# Fitting a minibinder to an S-layer homology domain

A protein surface that mixes exposed hydrophobic side chains with charges and backbone polar groups poses a chemical problem: a binder has to displace water without leaving polar atoms stranded. Our example is an S-layer homology domain-containing protein from Propionibacterium, and our binder has 82 residues. All structures and binding effects here are model predictions, and experiments might disagree.

The target: MTSAGLKEKGITTGWPDGTFRPVTPVAREAMAAFLYRQAGSPDVTLPKDPSFTDVPADNMFYKEIEWMQQKGIAGGWDDGTYRPLNDTNRDAMAAFIHRAVNQGIITLK

The starting binder: PVDFDNLSPAQRARLVDAFDDVLEEFDDDEDESEDRRTARLAMRLGRNLLEEGNDENLPFAIDNLGYAADRLGVDGVWDAAR

This is the structural model for those sequences.
Amino acid sequence: MTSAGLKEKGITTGWPDGTFRPVTPVAREAMAAFLYRQAGSPDVTLPKDPSFTDVPADNMFYKEIEWMQQKGIAGGWDDGTYRPLNDTNRDAMAAFIHRAVNQGIITLK
Amino acid sequence: PVDFDNLSPAQRARLVDAFDDVLEEFDDDEDESEDRRTARLAMRLGRNLLEEGNDENLPFAIDNLGYAADRLGVDGVWDAAR
């Protein structure tokens, strides 16, 4: 149940007065960087070969994405891709937070 | 209308206080479902980021808080930013 009764379209979610908030989607590569930073920017042992076909070692967020995979926080698709430029939907964000907290990688009070 | 891309320090403080009141109501919930627990944790993360005041984290903070407020049914909390 949404306060405005409009849940499916992602607009104004969480805005009870009907005000449309411009939602700037957070790309999956950016989400990896945010979570990595919240985890304390831990050391990452980078693999010999990239884990995902669309995230080469020279990607700006390569370390963070590999960290996500190694910790089991975020996986890719069956075709071996991570899709770093796709938007992180709210269900995926919730799953990432759930896994990171349950593993003790991010501590929340 | 509120500009959630550029919250003032006063708006952030009011939001943090409002979210803290919500979180206090859920801290002792013995029958919390996994879905509600995830939303509560997202809310705590987002409010911590608002309190920290680092503008680079603002989109991430608001995204978490929006998800959490919707899932916990407390969308009225956003009135604190007015």
């Amino acid at each position: 149940m949404t306060s405005a009764g409009l849940k499916e379209k992602g607009i104004t979610t969480g805005w009870p007065d009907g005000t449309f908030r411009p939602v700037t989607p957070v790309a999956r590569e950016a989400m990896a960087a945010f979570l990595y930073r919240q985890a304390g920017s831990p050391d990452v042992t980078l693999p010999k070969d990239p884990s995902f076909t669309d995230v080469p070692a020279d990607n700006m967020f390569y370390k963070e994405i590999e960290w996500m995979q190694q910790k089991g926080i975020a996986g890719g698709w069956d075709d071996g891709t991570y899709r770093p430029l796709n938007d992180t939907n709210r269900d995926a964000m919730a799953a990432f937070i759930h896994r990171a907290v349950n593993q003790g990688i991010i501590t929340l009070k | 209308p509120v500009d959630f891309d550029n919250l003032s320090p006063a708006q952030r403080a009011r939001l943090v206080d409002a979210f803290d009141d919500v979180l206090e109501e859920f801290d002792d919930d013995e029958d919390e479902s996994e879905d509600r627990r995830t939303a509560r944790l997202a809310m705590r993360l987002g409010r911590n980021l608002l309190e920290e005041g680092n503008d680079e984290n603002l989109p991430f903070a608001i995204d978490n808080l929006g998800y959490a407020a919707d899932r916990l049914g407390v969308d009225g909390v956003w009135d604190a930013a007015r």

We compare each variant with the parent, the best design so far, and carry edits forward only when they improve on it. Spelled-out residues are the binder's, while three-letter names are the target's unless I say otherwise.

1. We begin with asparagine 48 to tryptophan, at a helix 2 position with no steady target contact. The edit is predicted to be harmful. The binder no longer docks convincingly, perhaps because the indole lacks room.

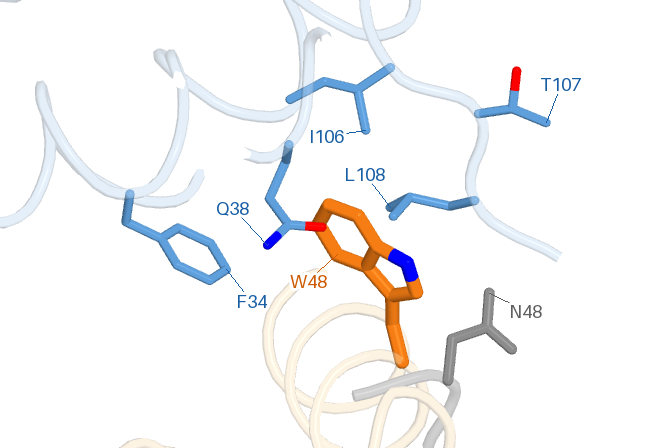
Asparagine 48 to tryptophan, with the old side chain gray, the new one orange, and target residues including Phe34, Gln38 and Leu108 blue. In every panel, a dashed line is a polar contact in that particular model; some don't hold up in repeat predictions, and the text doesn't count them.

2. Next is tyrosine 67 to methionine in helix 3, where the ring lies against Arg90, Met93 and Ala94. Predicted to be very helpful, this gives us a new parent. Methionine keeps those partners, while binder Ala42 reaches Ile97 and binder Arg71 forms a salt bridge with Asp91. A slimmer, flexible side chain may let the helices settle closer.

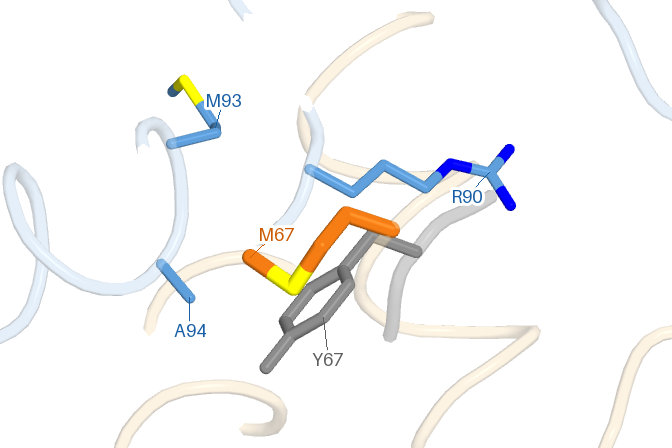
Tyrosine 67 to methionine, beside Arg90, Met93 and Ala94.

3. Alanine 42 to valine changes the helix 2 residue resting on Ile97. This is predicted to be very harmful. No reliable binding mode emerges, which suggests too little space for a larger side chain.

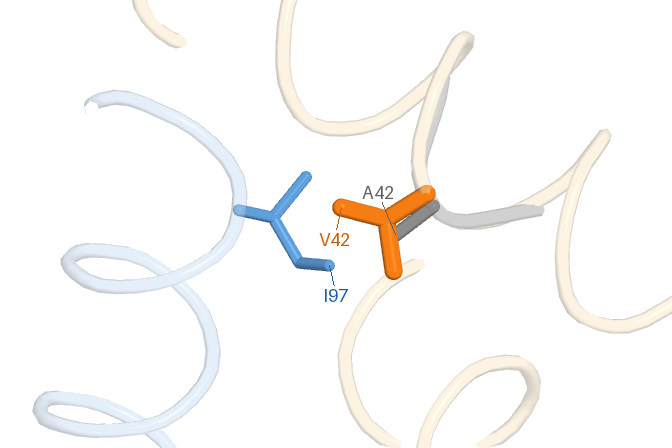
Alanine 42 to valine, overlaid on the parent's pose beside Ile97.

4. We pair arginine 44 to phenylalanine with aspartate 79 to arginine. The first position, in helix 2, grazes Leu108 and Lys109; the second, in helix 4, has no regular partner. The prediction is a very harmful change. Docking becomes uncertain, and such faint contacts do not explain why.

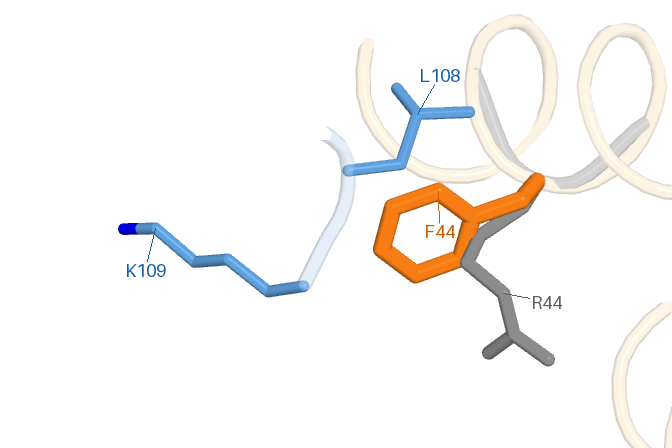
Arginine 44 to phenylalanine, overlaid on the parent's pose near Leu108 and Lys109.

5. Arginine 82 to lysine alters the final residue, which brushes Thr19. This is predicted to be harmless but no better, so the parent stays. The binder shifts and lysine finds no lasting partner, suggesting this contact matters little.

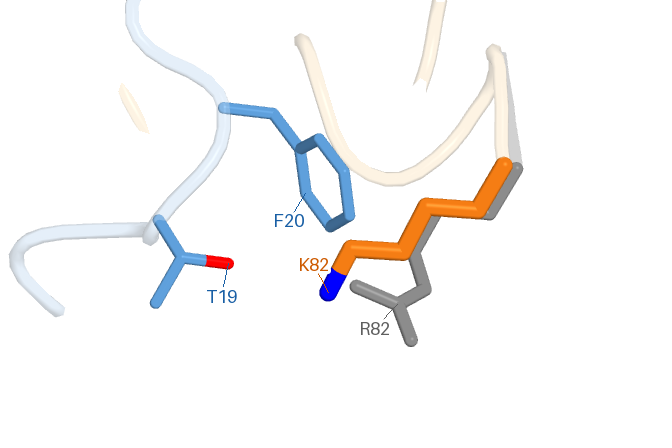
Arginine 82 to lysine near Thr19 and Phe20, with the parent superimposed.

6. Now take phenylalanine 4 to histidine with leucine 45 to lysine. The loop phenylalanine touches Pro22, and the helix 2 leucine touches Gln38 and Leu108. Together they are predicted to be very harmful, leaving no credible complex. Either polar replacement could spoil hydrophobic packing.

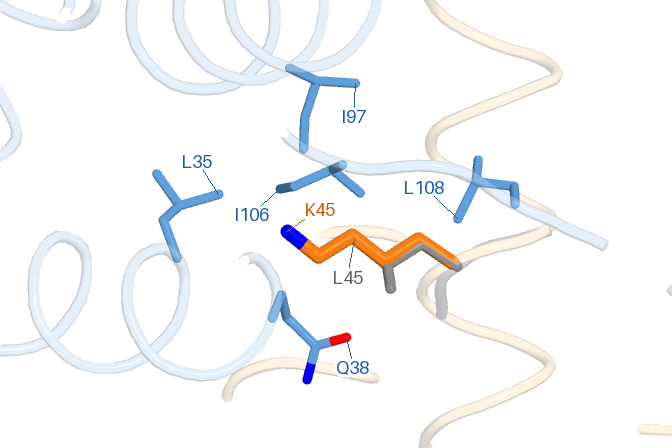
Leucine 45 to lysine, overlaid on the parent's pose near Gln38 and Leu108.

7. Asparagine 64 to phenylalanine comes with aspartate 75 to isoleucine. The asparagine meets Met93 from helix 3, while the loop aspartate has no steady partner. This variant is predicted to be helpful and becomes the parent. The ring spans Met31, Phe34, Met93 and Ile97, while isoleucine stays free. The binder shifts, trading some packing for hydrogen bonds from its Asp5 to the Val23 and Thr24 backbone. Hydrophobic burial is a plausible reason, though neither edit is tested alone.

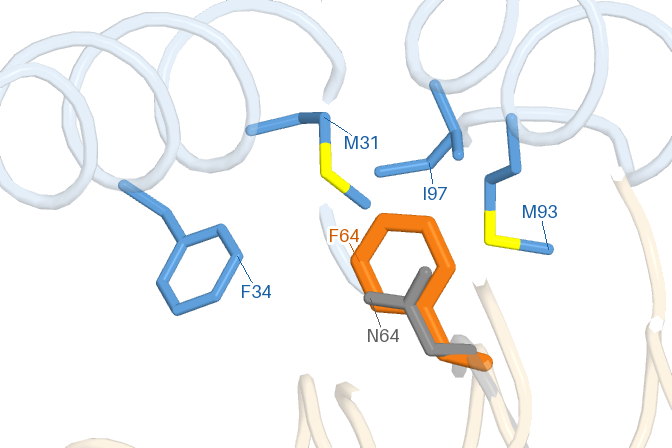
Asparagine 64 to phenylalanine among Met31, Phe34, Met93 and Ile97, with the parent superimposed.

8. Leucine 45 to histidine replaces a side chain now touching Phe34 and Leu108. The predicted effect is very harmful. No dependable pose remains, probably because imidazole suits these oily neighbours poorly.

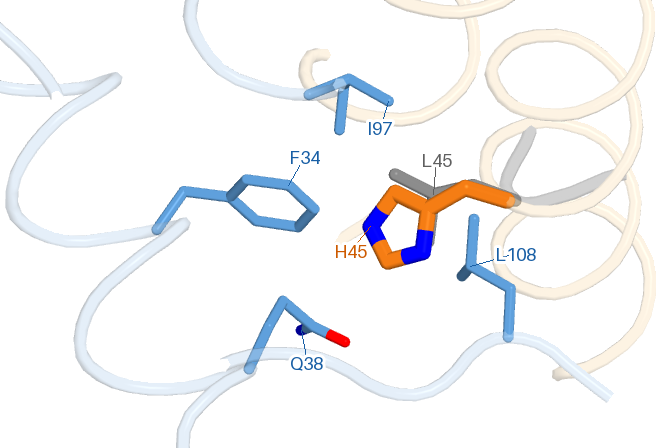
Leucine 45 to histidine, overlaid on the parent's pose near Phe34 and Leu108.

9. Phenylalanine 64 to glutamine exchanges the ring covering Met31, Phe34, Met93 and Ile97. It is predicted to be very harmful, with no convincing placement. An amide here would presumably shed water without gaining hydrogen bonds.

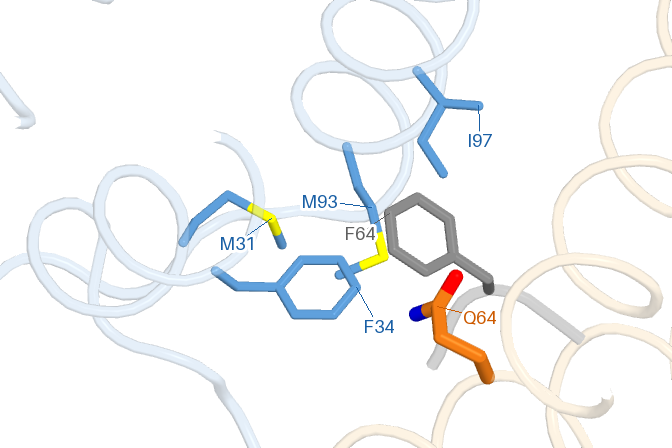
Phenylalanine 64 to glutamine, with Met31, Phe34, Met93 and Ile97.

10. We combine phenylalanine 4 to histidine, at a position now touching Phe20, with leucine 45 to histidine, against Phe34 and Leu108. The pair is predicted to be very harmful, and docking is unreliable. Histidine 45 did that alone, so we learn little about position 4.

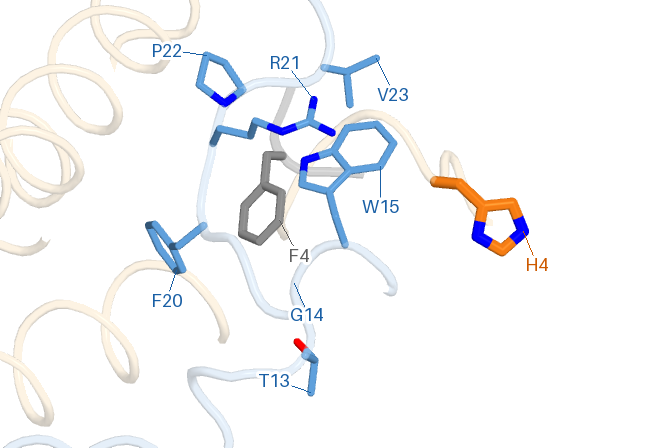
Phenylalanine 4 to histidine, overlaid on the parent's pose near Trp15, Phe20 and Pro22.

11. Leucine 45 to histidine now accompanies glycine 66 to alanine. The leucine contacts Phe34 and Leu108; the glycine, in helix 3, skims Phe20 and Arg90. This is predicted to be harmful. In a shifted pose, histidine keeps Leu108 and hydrogen-bonds to Gln38 but leaves Phe34, alanine meets Pro22, and binder Asp5 loses its backbone partners. Alanine seems to soften the histidine penalty without cancelling it.

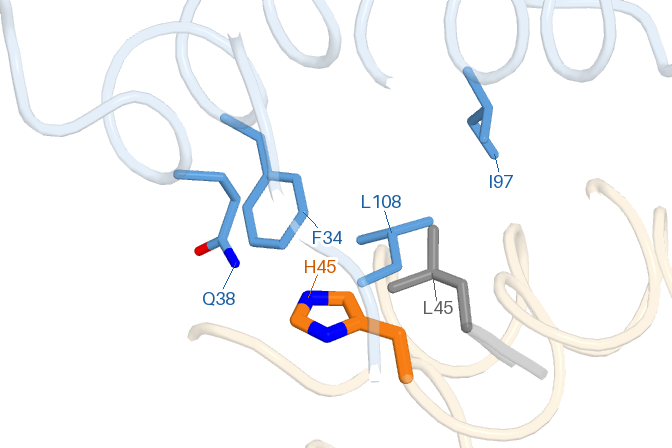
Leucine 45 to histidine, with Phe34, Gln38 and Leu108.

12. Consider aspartate 63 to asparagine with tryptophan 78 to phenylalanine. The helix 3 aspartate touches Pro22 and Met93 and forms a salt bridge with Arg90; the helix 4 tryptophan has no consistent contact. The pair is predicted to be helpful, and both are carried forward. As the binder shifts, asparagine hydrogen-bonds to the Thr24 backbone and lies against Val26 and Met93, while phenylalanine reaches Trp15 and Pro16. A neutral amide may be easier to bury, or the smaller ring may fit better.

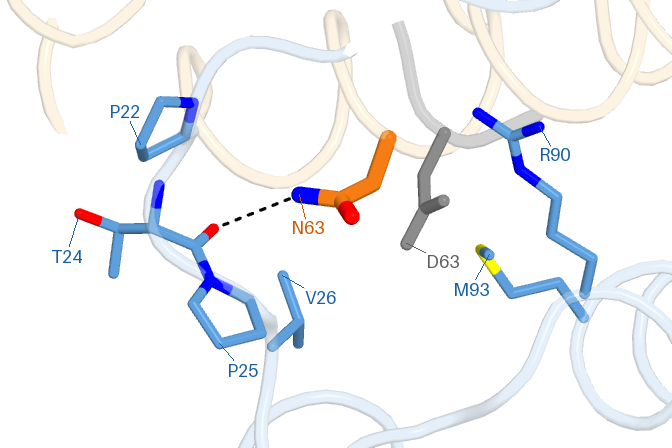
Aspartate 63 to asparagine, with Thr24, Val26, Arg90 and Met93.

13. Next come asparagine 63 to tyrosine and methionine 67 to glutamine. The asparagine engages Thr24, Val26 and Met93, and the methionine covers Arg90, Met93 and Ala94. These edits are predicted to be very harmful. No trustworthy pose appears, possibly through crowding at 63 or added polarity at 67.

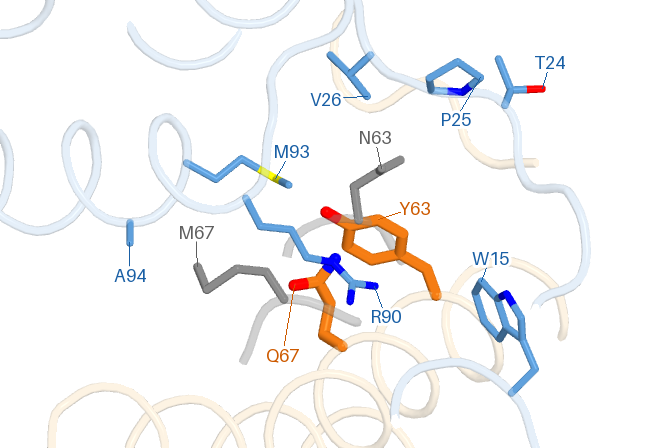
Asparagine 63 to tyrosine and methionine 67 to glutamine, overlaid on the parent's pose near Thr24 and Met93.

14. Phenylalanine 26 to tryptophan joins phenylalanine 60 to alanine. The first ring, in helix 1, has no steady target partner; the second, in helix 3, covers Val26, Ala30, Met31 and Phe34. The predicted result is harmful. Alanine keeps only Phe34, and the binder moves, losing contacts with His98. Lost burial at 60 is a likely contributor, though tryptophan may also matter.

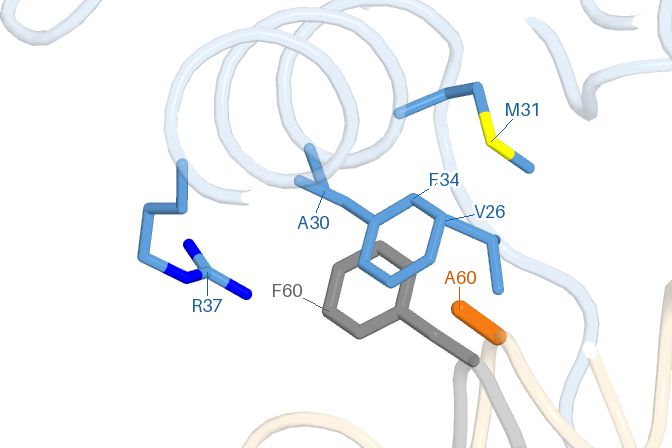
Phenylalanine 60 to alanine, with Val26, Ala30, Met31 and Phe34.

15. Phenylalanine 26 to isoleucine and, in helix 3, leucine 72 to glutamine alter residues without regular target contacts. They are predicted to be very harmful, leaving the pose unresolved. The interface offers no explanation; the binder's own core may be disturbed.

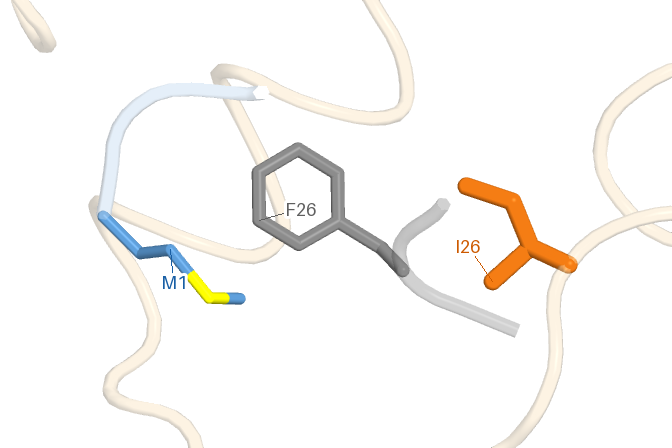
Phenylalanine 26 to isoleucine, overlaid on the parent's pose near Met1.

16. Alanine 42 to leucine and aspartate 79 to leucine change residues touching Ile97 and Pro16, respectively. The combination is predicted to be very harmful. Leucine 42 keeps Ile97, but position 79 disengages, and the shifted binder loses its Asp5 bond to the Thr24 backbone. Bulk at 42 may displace the helix, although either edit could contribute.

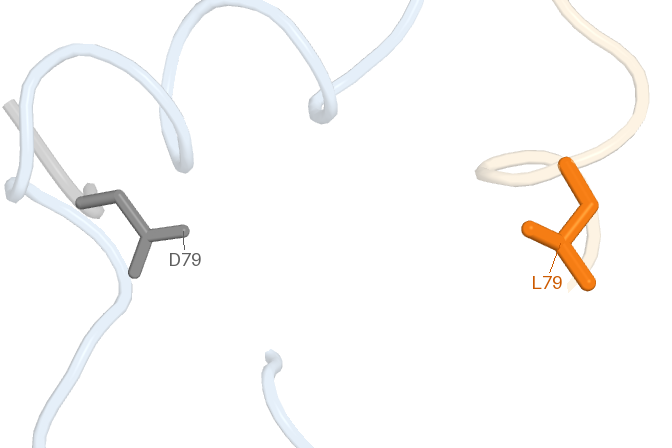
Aspartate 79 to leucine, with no target residue close enough to draw.

17. We try phenylalanine 64 to isoleucine with glycine 73 to asparagine. The ring contacts Met31, Phe34, Met93 and Ile97; the loop glycine has no steady partner. Predicted to be harmless, without a gain, the pair is not kept. Isoleucine retains all but Met31, and asparagine touches Lys9. Hydrophobicity may matter more than aromaticity at 64.

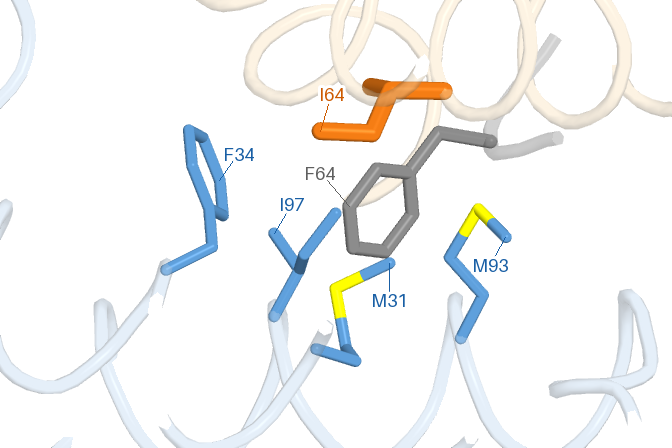
Phenylalanine 64 to isoleucine, with Met31, Phe34, Met93 and Ile97.

18. Aspartate 27 to proline changes a helix 1 residue with no lasting target contact. It is predicted to be harmful. Proline finds no partner either, but the binder shifts and helix 2 loses contacts with Phe34, Ile97 and Lys109. Lacking a backbone NH, proline may distort its helix and move the next.

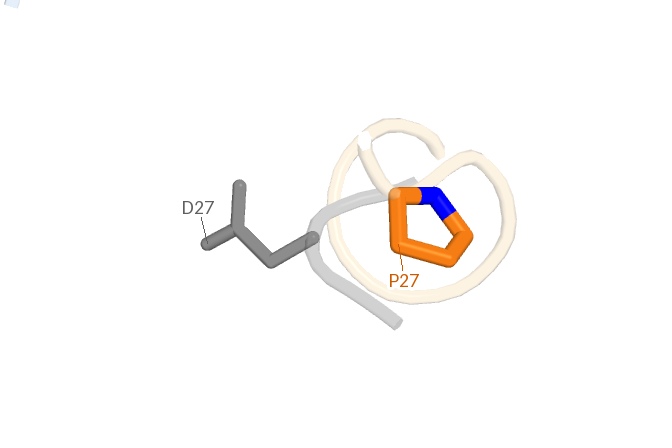
Aspartate 27 to proline, with no target residue close enough to draw.

The best design is variant 12, predicted to be far better than the start. It carries binder Asn63, Phe64, Met67, Ile75 and Phe78.

Its sequence: PVDFDNLSPAQRARLVDAFDDVLEEFDDDEDESEDRRTARLAMRLGRNLLEEGNDENLPFAINFLGMAADRLGVIGVFDAAR

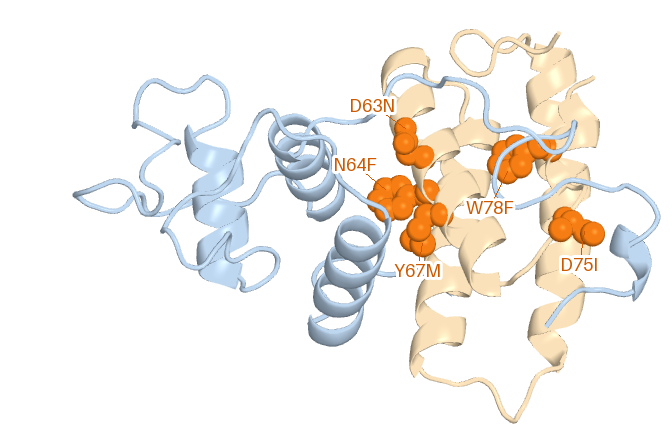
The final complex, with the target pale blue, the binder pale orange, and side chains that differ from the start as orange spheres.

So what does this target want? The predictions favor hydrophobic cover over Met31, Phe34, Met93 and Ile97, supplied by large nonpolar residues at binder positions 60 and 64. Beside these, they favor leucine 45 against Phe34 and Leu108, flexible methionine 67 over Ala94, and small alanine 42 against Ile97. Binder Phe4 and Phe78 extend the packing to Trp15.

Polar groups appear best placed where they have partners: binder Asp5 and Asn63 at the Thr24 backbone, binder Thr38 at His98, and binder Asp70 and Arg71 opposite Arg90 and Asp91. The predictions argue against polar residues at 45 or 64, added bulk at 42, tryptophan at 48 and proline at 27. Less directly, the paired edits caution against shrinking position 60 or disturbing hydrophobic residues that may hold the binder's fold together.